Q: What is the target, and where does the binder sit?

A: It is stringent starvation protein B from Alphaproteobacteria. The binder, a nanobody, is modelled against several strands and the neighbouring loops and helices. All structures and outcomes here are model predictions, so experiments might show something different.

Q: Here is the target: MQNDNNKPIINYDSLTIQAMRNLVKNVLDDVSRNGLPNKHHFYITFITNYENVEIPKDIKSNYPDEMTIVIENSFWDLLVQENNFSLKLSFDGIKKILIIPFNSLIAFSDPYANFHLKFPKLDYNETEKLNSKSTDKINIVNIKDFKKDK

And the starting nanobody: QVQLVESGGGLVQPGGSLRLSCVASGFTSSSVSNYEDGWFRQAPGKEREGLSRIYNAPQQNTSYSDSVKGRFTISRDNAKNTVYLQMNSLKPEDTAVYYCARMDLSSGNGPLYTYWGQGTQVTVSS

Predicted structure:
Amino acid sequence: MQNDNNKPIINYDSLTIQAMRNLVKNVLDDVSRNGLPNKHHFYITFITNYENVEIPKDIKSNYPDEMTIVIENSFWDLLVQENNFSLKLSFDGIKKILIIPFNSLIAFSDPYANFHLKFPKLDYNETEKLNSKSTDKINIVNIKDFKKDK
Amino acid sequence: QVQLVESGGGLVQPGGSLRLSCVASGFTSSSVSNYEDGWFRQAPGKEREGLSRIYNAPQQNTSYSDSVKGRFTISRDNAKNTVYLQMNSLKPEDTAVYYCARMDLSSGNGPLYTYWGQGTQVTVSS
């Protein structure tokens, strides 16, 4: 019985997913410096109980597994760091800070650009998620097709 | 089982107002729903057009197309599971079938409006 370490294989799927997390980091870093371009808005979904996620306690109690935020008209102080981003969003008229590691992301979408990414969850049901992802890899935008989307 | 039902359409003169309602039923009953609702319209011979969007939990956010900004107002009453479109200063070119639609942001399938009402006719004519 072979150990996984005895069959080194270039895992292009894993490398591509990591590159796509870095893509989101670069997009958000550009937005933090230059502002959100007109007509763009982002949907970002992340695992709320992931390590180093910081969100208000009342929000976490209502969204114990995952949460989607919208970056459009009402966000402030977007800051991109090595492993996370932070920003303020308005909840019931009150600005609150969120700190979200890039590794906690499970989806990123920019509908104006018709650009949609999905990421595997990194801790919960990894085997079942990977099996689902192999059949659902169609939802990950092919790099060549990314240039064609309008 | 899940259902969106529009009401409030009808015939109105140019410059008039209408208020459309969209009642959502059969969706998850949590008061902290992770949905985005939108209003769309389709005039004869034209493509369906997005008019306004409201994301009301946990954030509150609204958006309007240029064609209706300043004249139409989207709002939501979470207790009644109802989304409204207040349409003021109506013009003949606003004549269309108006649809509400809902996006479930918690589904993981991306931000797509997968739930649609059957539509309500709005006719603006003298």
């Amino acid at each position: 019985m072979q150990n996984d370490n005895n069959k080194p294989i270039i895992n292009y799927d894993s490398l591509t997913i990591q590159a796509m997390r870095n893509l989101v980091k670069n997009v958000l870093d550009d937005v933090s410096r230059n502002g959100l371009p007109n007509k763009h808005h982002f949907y970002i979904t992340f695992i709320t109980n992931y390590e180093n996620v910081e969100i208000p306690k009342d929000i976490k109690s209502n969204y114990p597994d995952e949460m989607t935020i919208v970056i459009e008209n009402s966000f402030w102080d977007l800051l991109v760091q090595e492993n996370n981003f932070s920003l303020k969003l308005s909840f019931d008229g009150i600005k609150k800070i969120l700190i979200i590691p890039f590794n906690s992301l499970i989806a990123f979408s920019d509908p104006y650009a018709n650009f949609h990414l999905k990421f595997p969850k990194l801790d919960y049901n990894e085997t079942e998620k990977l099996n689902s992802k192999s059949t659902d890899k169609i939802n990950i935008v092919n790099i060549k097709d990314f240039k064609k989307d309008k | 089982q899940v259902q969106l039902v529009e009401s409030g359409g009808g015939l109105v003169q140019p410059g008039g107002s209408l208020r459309l309602s969209c009642v959502a039923s059969g969706f998850t009953s949590s008061s902290v729903s992770n949905y985005e609702d939108g209003w769309f319209r389709q005039a004869p011979g034209k493509e369906r057009e997005g008019l306004s969007r409201i994301y009301n939990a946990p954030q509150q956010n609204t958006s309007y197309s240029d064609s209706v900004k300043g004249r139409f107002t989207i709002s939501r009453d979470n207790a009644k599971n109802t989304v409204y479109l207040q349409m003021n200063s109506l013009k003949p070119e606003d004549t269309a079938v108006y649809y509400c639609a809902r996006m479930d942001l918690s589904s993981g399938n991306g931000p797509l409006y997968t739930y649609w009402g059957q539509g309500t006719q709005v006719t603006v004519s003298s």

Numbering is sequential along each chain, with no antibody scheme. Each step is compared with the reference, the best design so far. Does L to Y at position 112 make a stronger binder?

A: Yes, it is predicted to be stronger, and becomes the reference. This CDR3 leucine has no steady target contact, whereas tyrosine rests against target I143, and binder S107 gains a hydrogen bond to target E66. The larger ring probably reaches surface that leucine cannot.

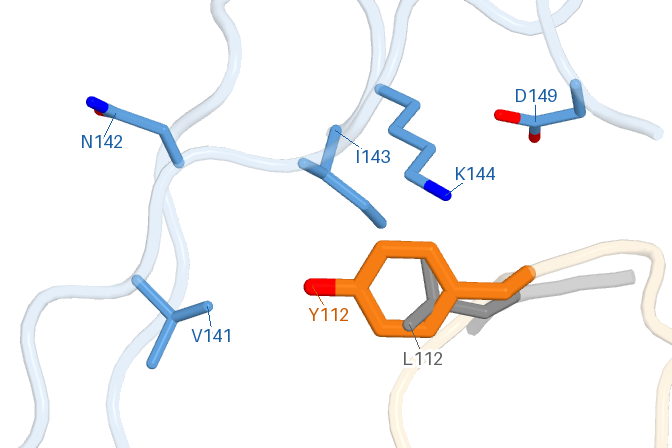
L to Y at position 112, with the old side chain gray, the new one orange and target residues, including V141, I143 and K144, blue. These views use one predicted model apiece and draw its polar contacts as dashes; only those that persist from model to model count as bonds in the text.

Q: Does R to L at position 53 outperform the reference?

A: No, it is predicted to underperform badly. This CDR2 arginine forms a salt bridge with target E72 and both hydrogen-bonds to and leans on target H41. Leucine only grazes H41, the pose shifts, and binder T62 and S63 lose their bonds to target N73 and E72. Arginine's charge and reach seem to anchor this polar patch.

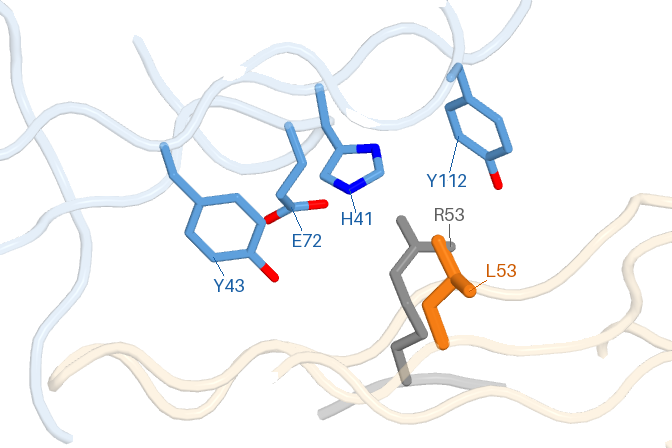
R to L at position 53, with target H41, Y43 and E72.

Q: I'm deciding whether to order Q to T at position 59. Is binding better or worse?

A: Worse; predicted binding drops sharply. In CDR2, glutamine hydrogen-bonds to the backbone of target V70 and lies against V70, L89 and F91. Threonine meets target S90 instead, in a shifted pose where binder P58 leaves target Y63 and M67. It is probably too short to replace glutamine's bond.

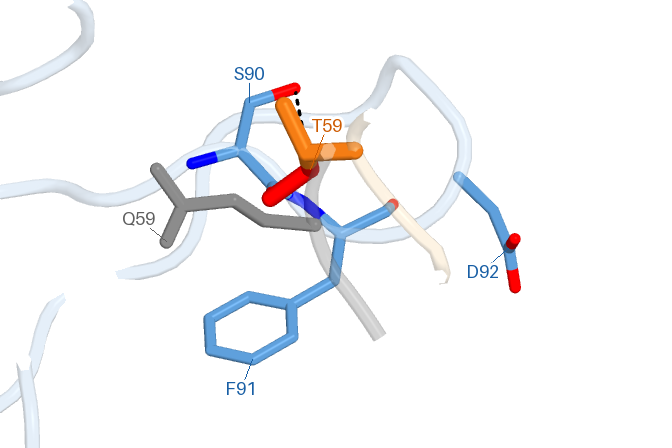
Q to T at position 59, with the old binder overlaid on the new pose beside target S90, F91 and D92.

Q: For P to N at position 111, which way does binding move?

A: Steeply downward, in the prediction. The binder's CDR3 proline nestles among target Y43, S109, P111, H116 and I143. The variant has no reliable pose, so its contacts are unknown, but a polar amide plausibly fits this patch less well than a compact ring.

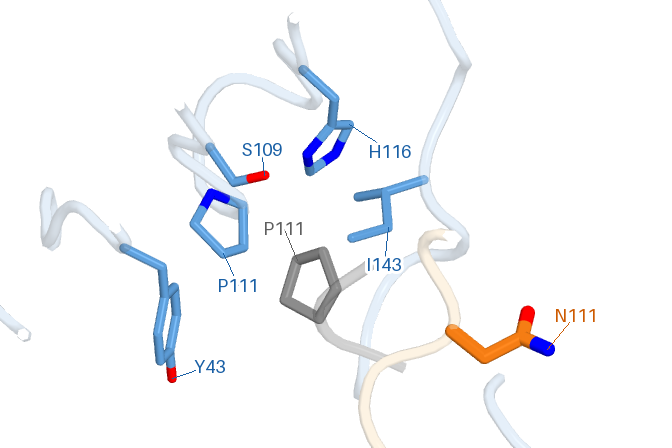
P to N at position 111, overlaid on the earlier pose beside target Y43, S109 and H116.

Q: Does R to Y at position 53 make the binder less effective?

A: Yes, it is predicted to be far less effective, and cannot be placed with confidence. Tyrosine can hydrogen-bond but has no positive charge to pair with target E72, which may be the weakness it shares with leucine.

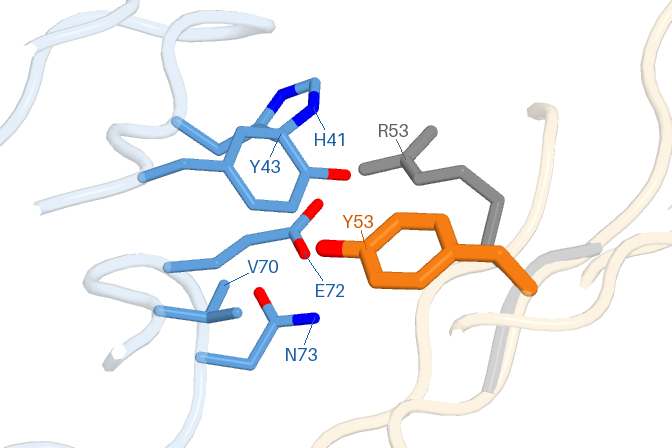
R to Y at position 53, overlaid on the earlier pose beside target H41, Y43 and E72.

Q: Is the variant with G to Y at position 108 a stronger binder?

A: No, it is computed to be much weaker. This CDR3 glycine brushes target T45, E66, A107 and K118; tyrosine only skims K118 and V141. The pose shifts and binder S107 loses its bond to target E66. The loop may need glycine's small size or backbone freedom.

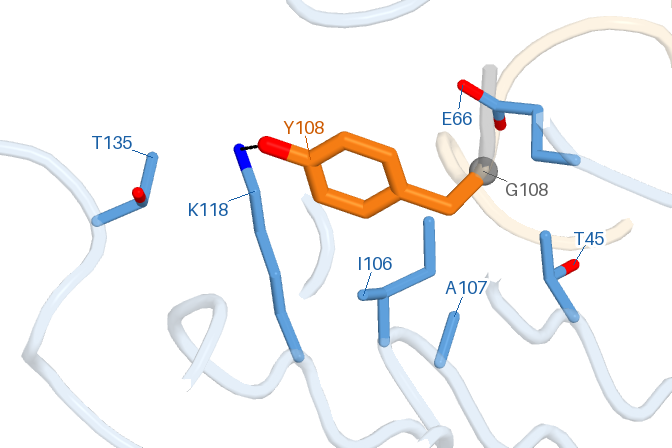
G to Y at position 108, with target T45, E66, A107 and K118.

Q: Is it fair to say that L to H at position 105 outperforms the reference?

A: No, its predicted binding falls far short. This CDR3 leucine sits against target Y43 and T68, and its backbone hydrogen-bonds to T68. Histidine yields no dependable pose; its flat, polar ring presumably replaces that hydrophobic packing poorly.

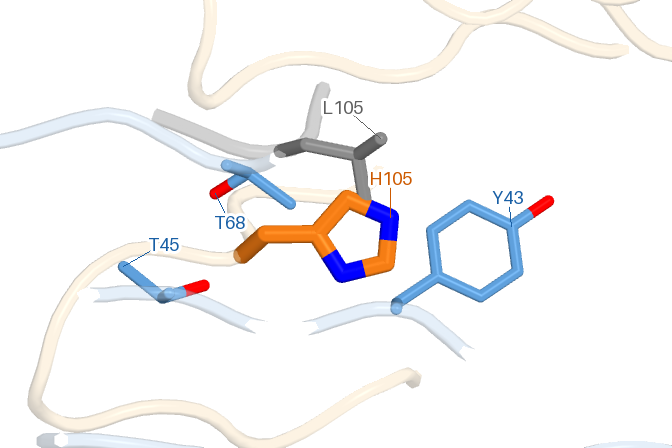
L to H at position 105, with target Y43, T45 and T68.

Q: If I order N to S at position 61, should I expect better or worse binding?

A: Better; predicted binding improves, and S61 joins Y112 in the reference. The CDR2 asparagine hydrogen-bonds to target E72 and the backbone of N73, while serine makes only glancing contact with V70 and E72. The contacts don't explain the gain.

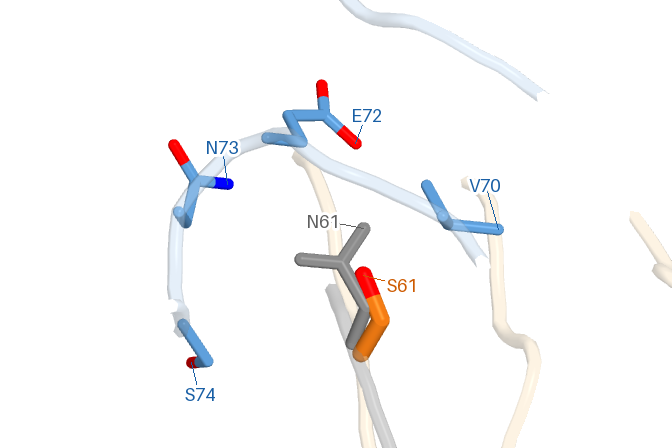
N to S at position 61, with target V70, E72 and N73.

Q: In which direction does N to I at position 34 take binding?

A: Downward; modelled binding deteriorates greatly. This CDR1 asparagine touches target Y63 and hydrogen-bonds to the backbone of T68. Isoleucine's side chain cannot make that bond, which may be why no convincing pose emerges.

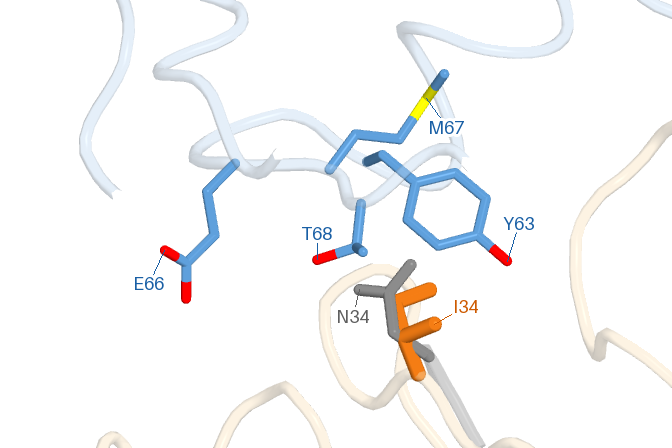
N to I at position 34, overlaid on the earlier pose beside target Y63, M67 and T68.

Q: Does R to H at position 53 render the binder less effective?

A: Yes, far less, by prediction. Arginine's contacts with target H41, E72 and F146 give way to a faint touch on Y43, and the pose moves. Histidine is shorter and mostly neutral, so all three replacements suggest a need for a long, positive side chain.

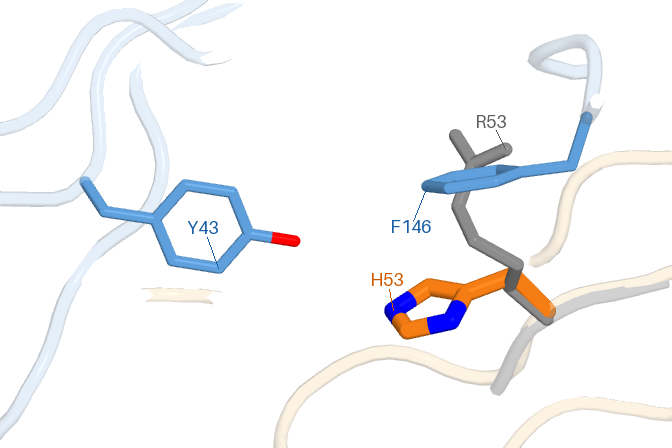
R to H at position 53, with the old binder overlaid on the new pose beside target Y43 and F146.

Q: Does P to T at position 58 give a stronger binder?

A: No, it is predicted to be weaker. This CDR2 proline fits against target Y63, M67 and F91. Threonine keeps only Y63, adding a backbone hydrogen bond to it, while binder Q60 loses its backbone pairing with target S90. The new bond apparently cannot repay those losses.

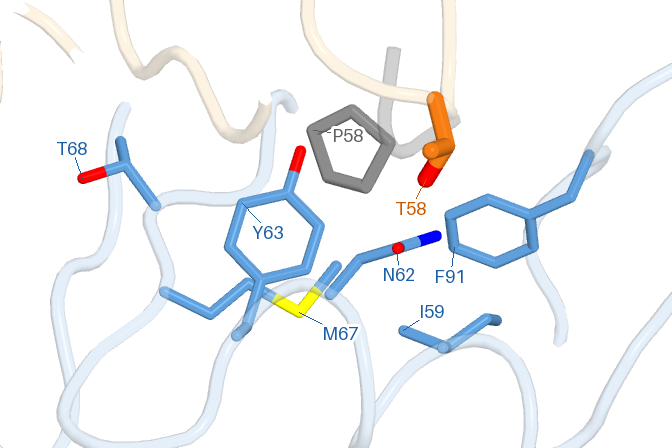
P to T at position 58, with target Y63, M67 and F91.

Q: Would Y to R at position 55 outperform the reference?

A: No, it is expected to underperform. This CDR2 tyrosine covers target T68 and V70 and hydrogen-bonds to the T68 backbone. Arginine retains only V70, and binder Q60 again loses its pairing with target S90. A rigid ring with a hydroxyl seems better suited to this strand.

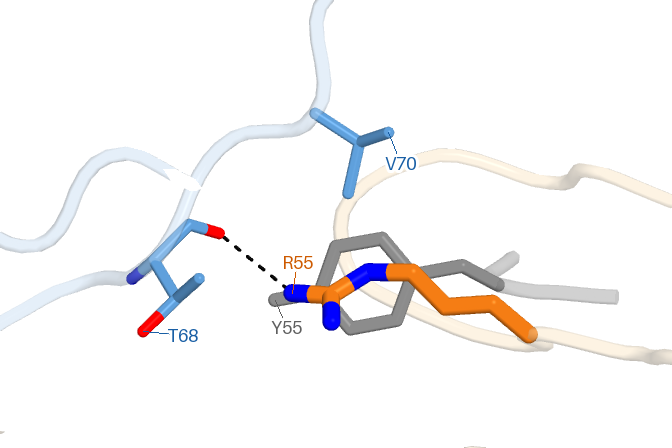
Y to R at position 55, with target T68 and V70.

Q: Suppose I order G to I at position 110. Does it bind better or worse?

A: Better; computed binding improves, and I110 is carried into the reference. The CDR3 glycine hardly reaches target S109, whereas isoleucine settles against target H116. The added nonpolar contact probably accounts for the gain.

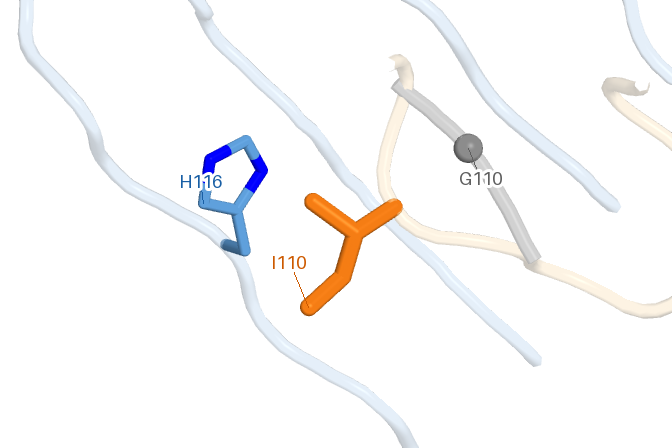
G to I at position 110, with target H116.

Q: Which way does binding go with P to G at position 111?

A: Far downward, as modelled. Proline's packing against target Y43, S109, P111 and H116 dwindles to a light touch on H116. The pose shifts, and although binder I110 now reaches target Y43, that seems not to make up for the missing ring.

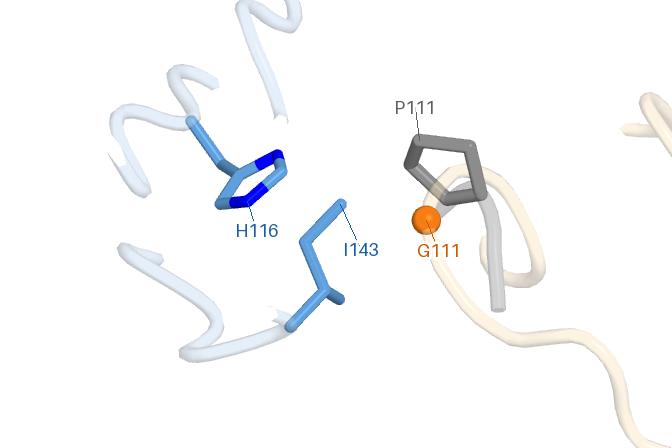
P to G at position 111, with the old binder overlaid on the new pose beside target H116 and I143.

Q: Is the binder less effective with P to R at position 58?

A: Yes, predicted binding is much poorer. Proline here contacts target Y63 and M67; arginine contacts Y63 and F91 in a shifted pose. Binder Y55 loses target T68, and binder Q59 loses target I69. As with threonine, replacing proline appears to unsettle its neighbours.

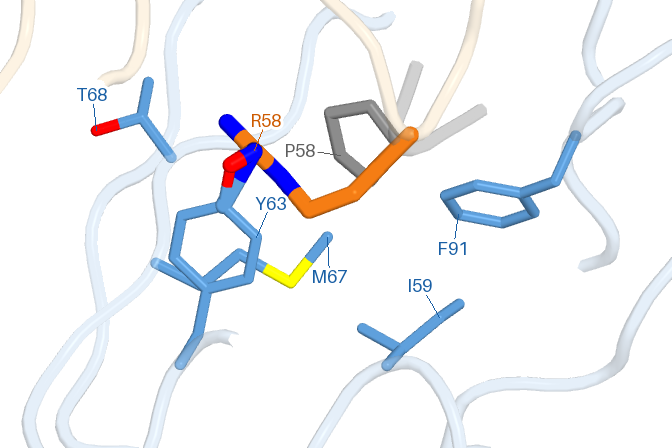
P to R at position 58, with target Y63, M67 and F91.

Q: Is the binder stronger with P to Y at position 111?

A: No, it is predicted to be far weaker. Tyrosine hydrogen-bonds to target T45 and keeps S109, but gives up target Y43, P111 and H116. With asparagine and glycine also faring badly, proline's particular shape and stiffness probably matter.

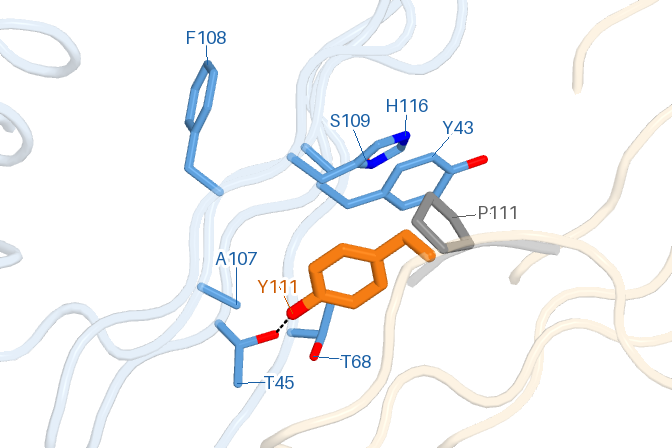
P to Y at position 111, with target Y43, T45, S109 and H116.

Q: Which design is best overall?

A: The one combining three substitutions: L to Y at position 112, N to S at position 61 and G to I at position 110. It is predicted to bind far better than the start, with a confidently modelled interface.

Its sequence is: QVQLVESGGGLVQPGGSLRLSCVASGFTSSSVSNYEDGWFRQAPGKEREGLSRIYNAPQQSTSYSDSVKGRFTISRDNAKNTVYLQMNSLKPEDTAVYYCARMDLSSGNIPYYTYWGQGTQVTVSS

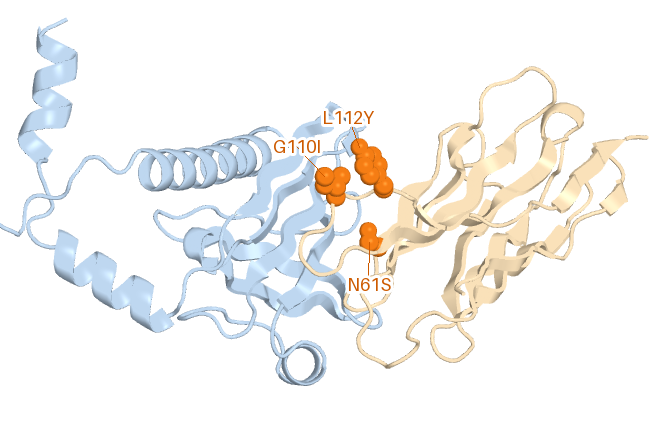
The final complex, with the target pale blue, the binder pale orange and side chains that differ from the start as orange spheres.

Q: What does this target want from a binder?

A: The predictions favor an interface carried by CDR2 and CDR3, supported by a hydrogen-bonding asparagine at 34. In CDR2, that means arginine at 53 for target H41 and E72, tyrosine at 55 and glutamine at 59 to bond with the target backbone at T68 and V70, proline at 58 against target Y63 and M67, and serine over asparagine at 61.

In CDR3, they favor leucine at 105 and proline at 111 around target Y43, glycine at 108, and added packing from isoleucine at 110 and tyrosine at 112. They argue against losing the charge at 53, replacing either proline, putting bulk at 108 or a polar ring at 105, and giving up the bonds that positions 34, 55 and 59 make to the target's backbone.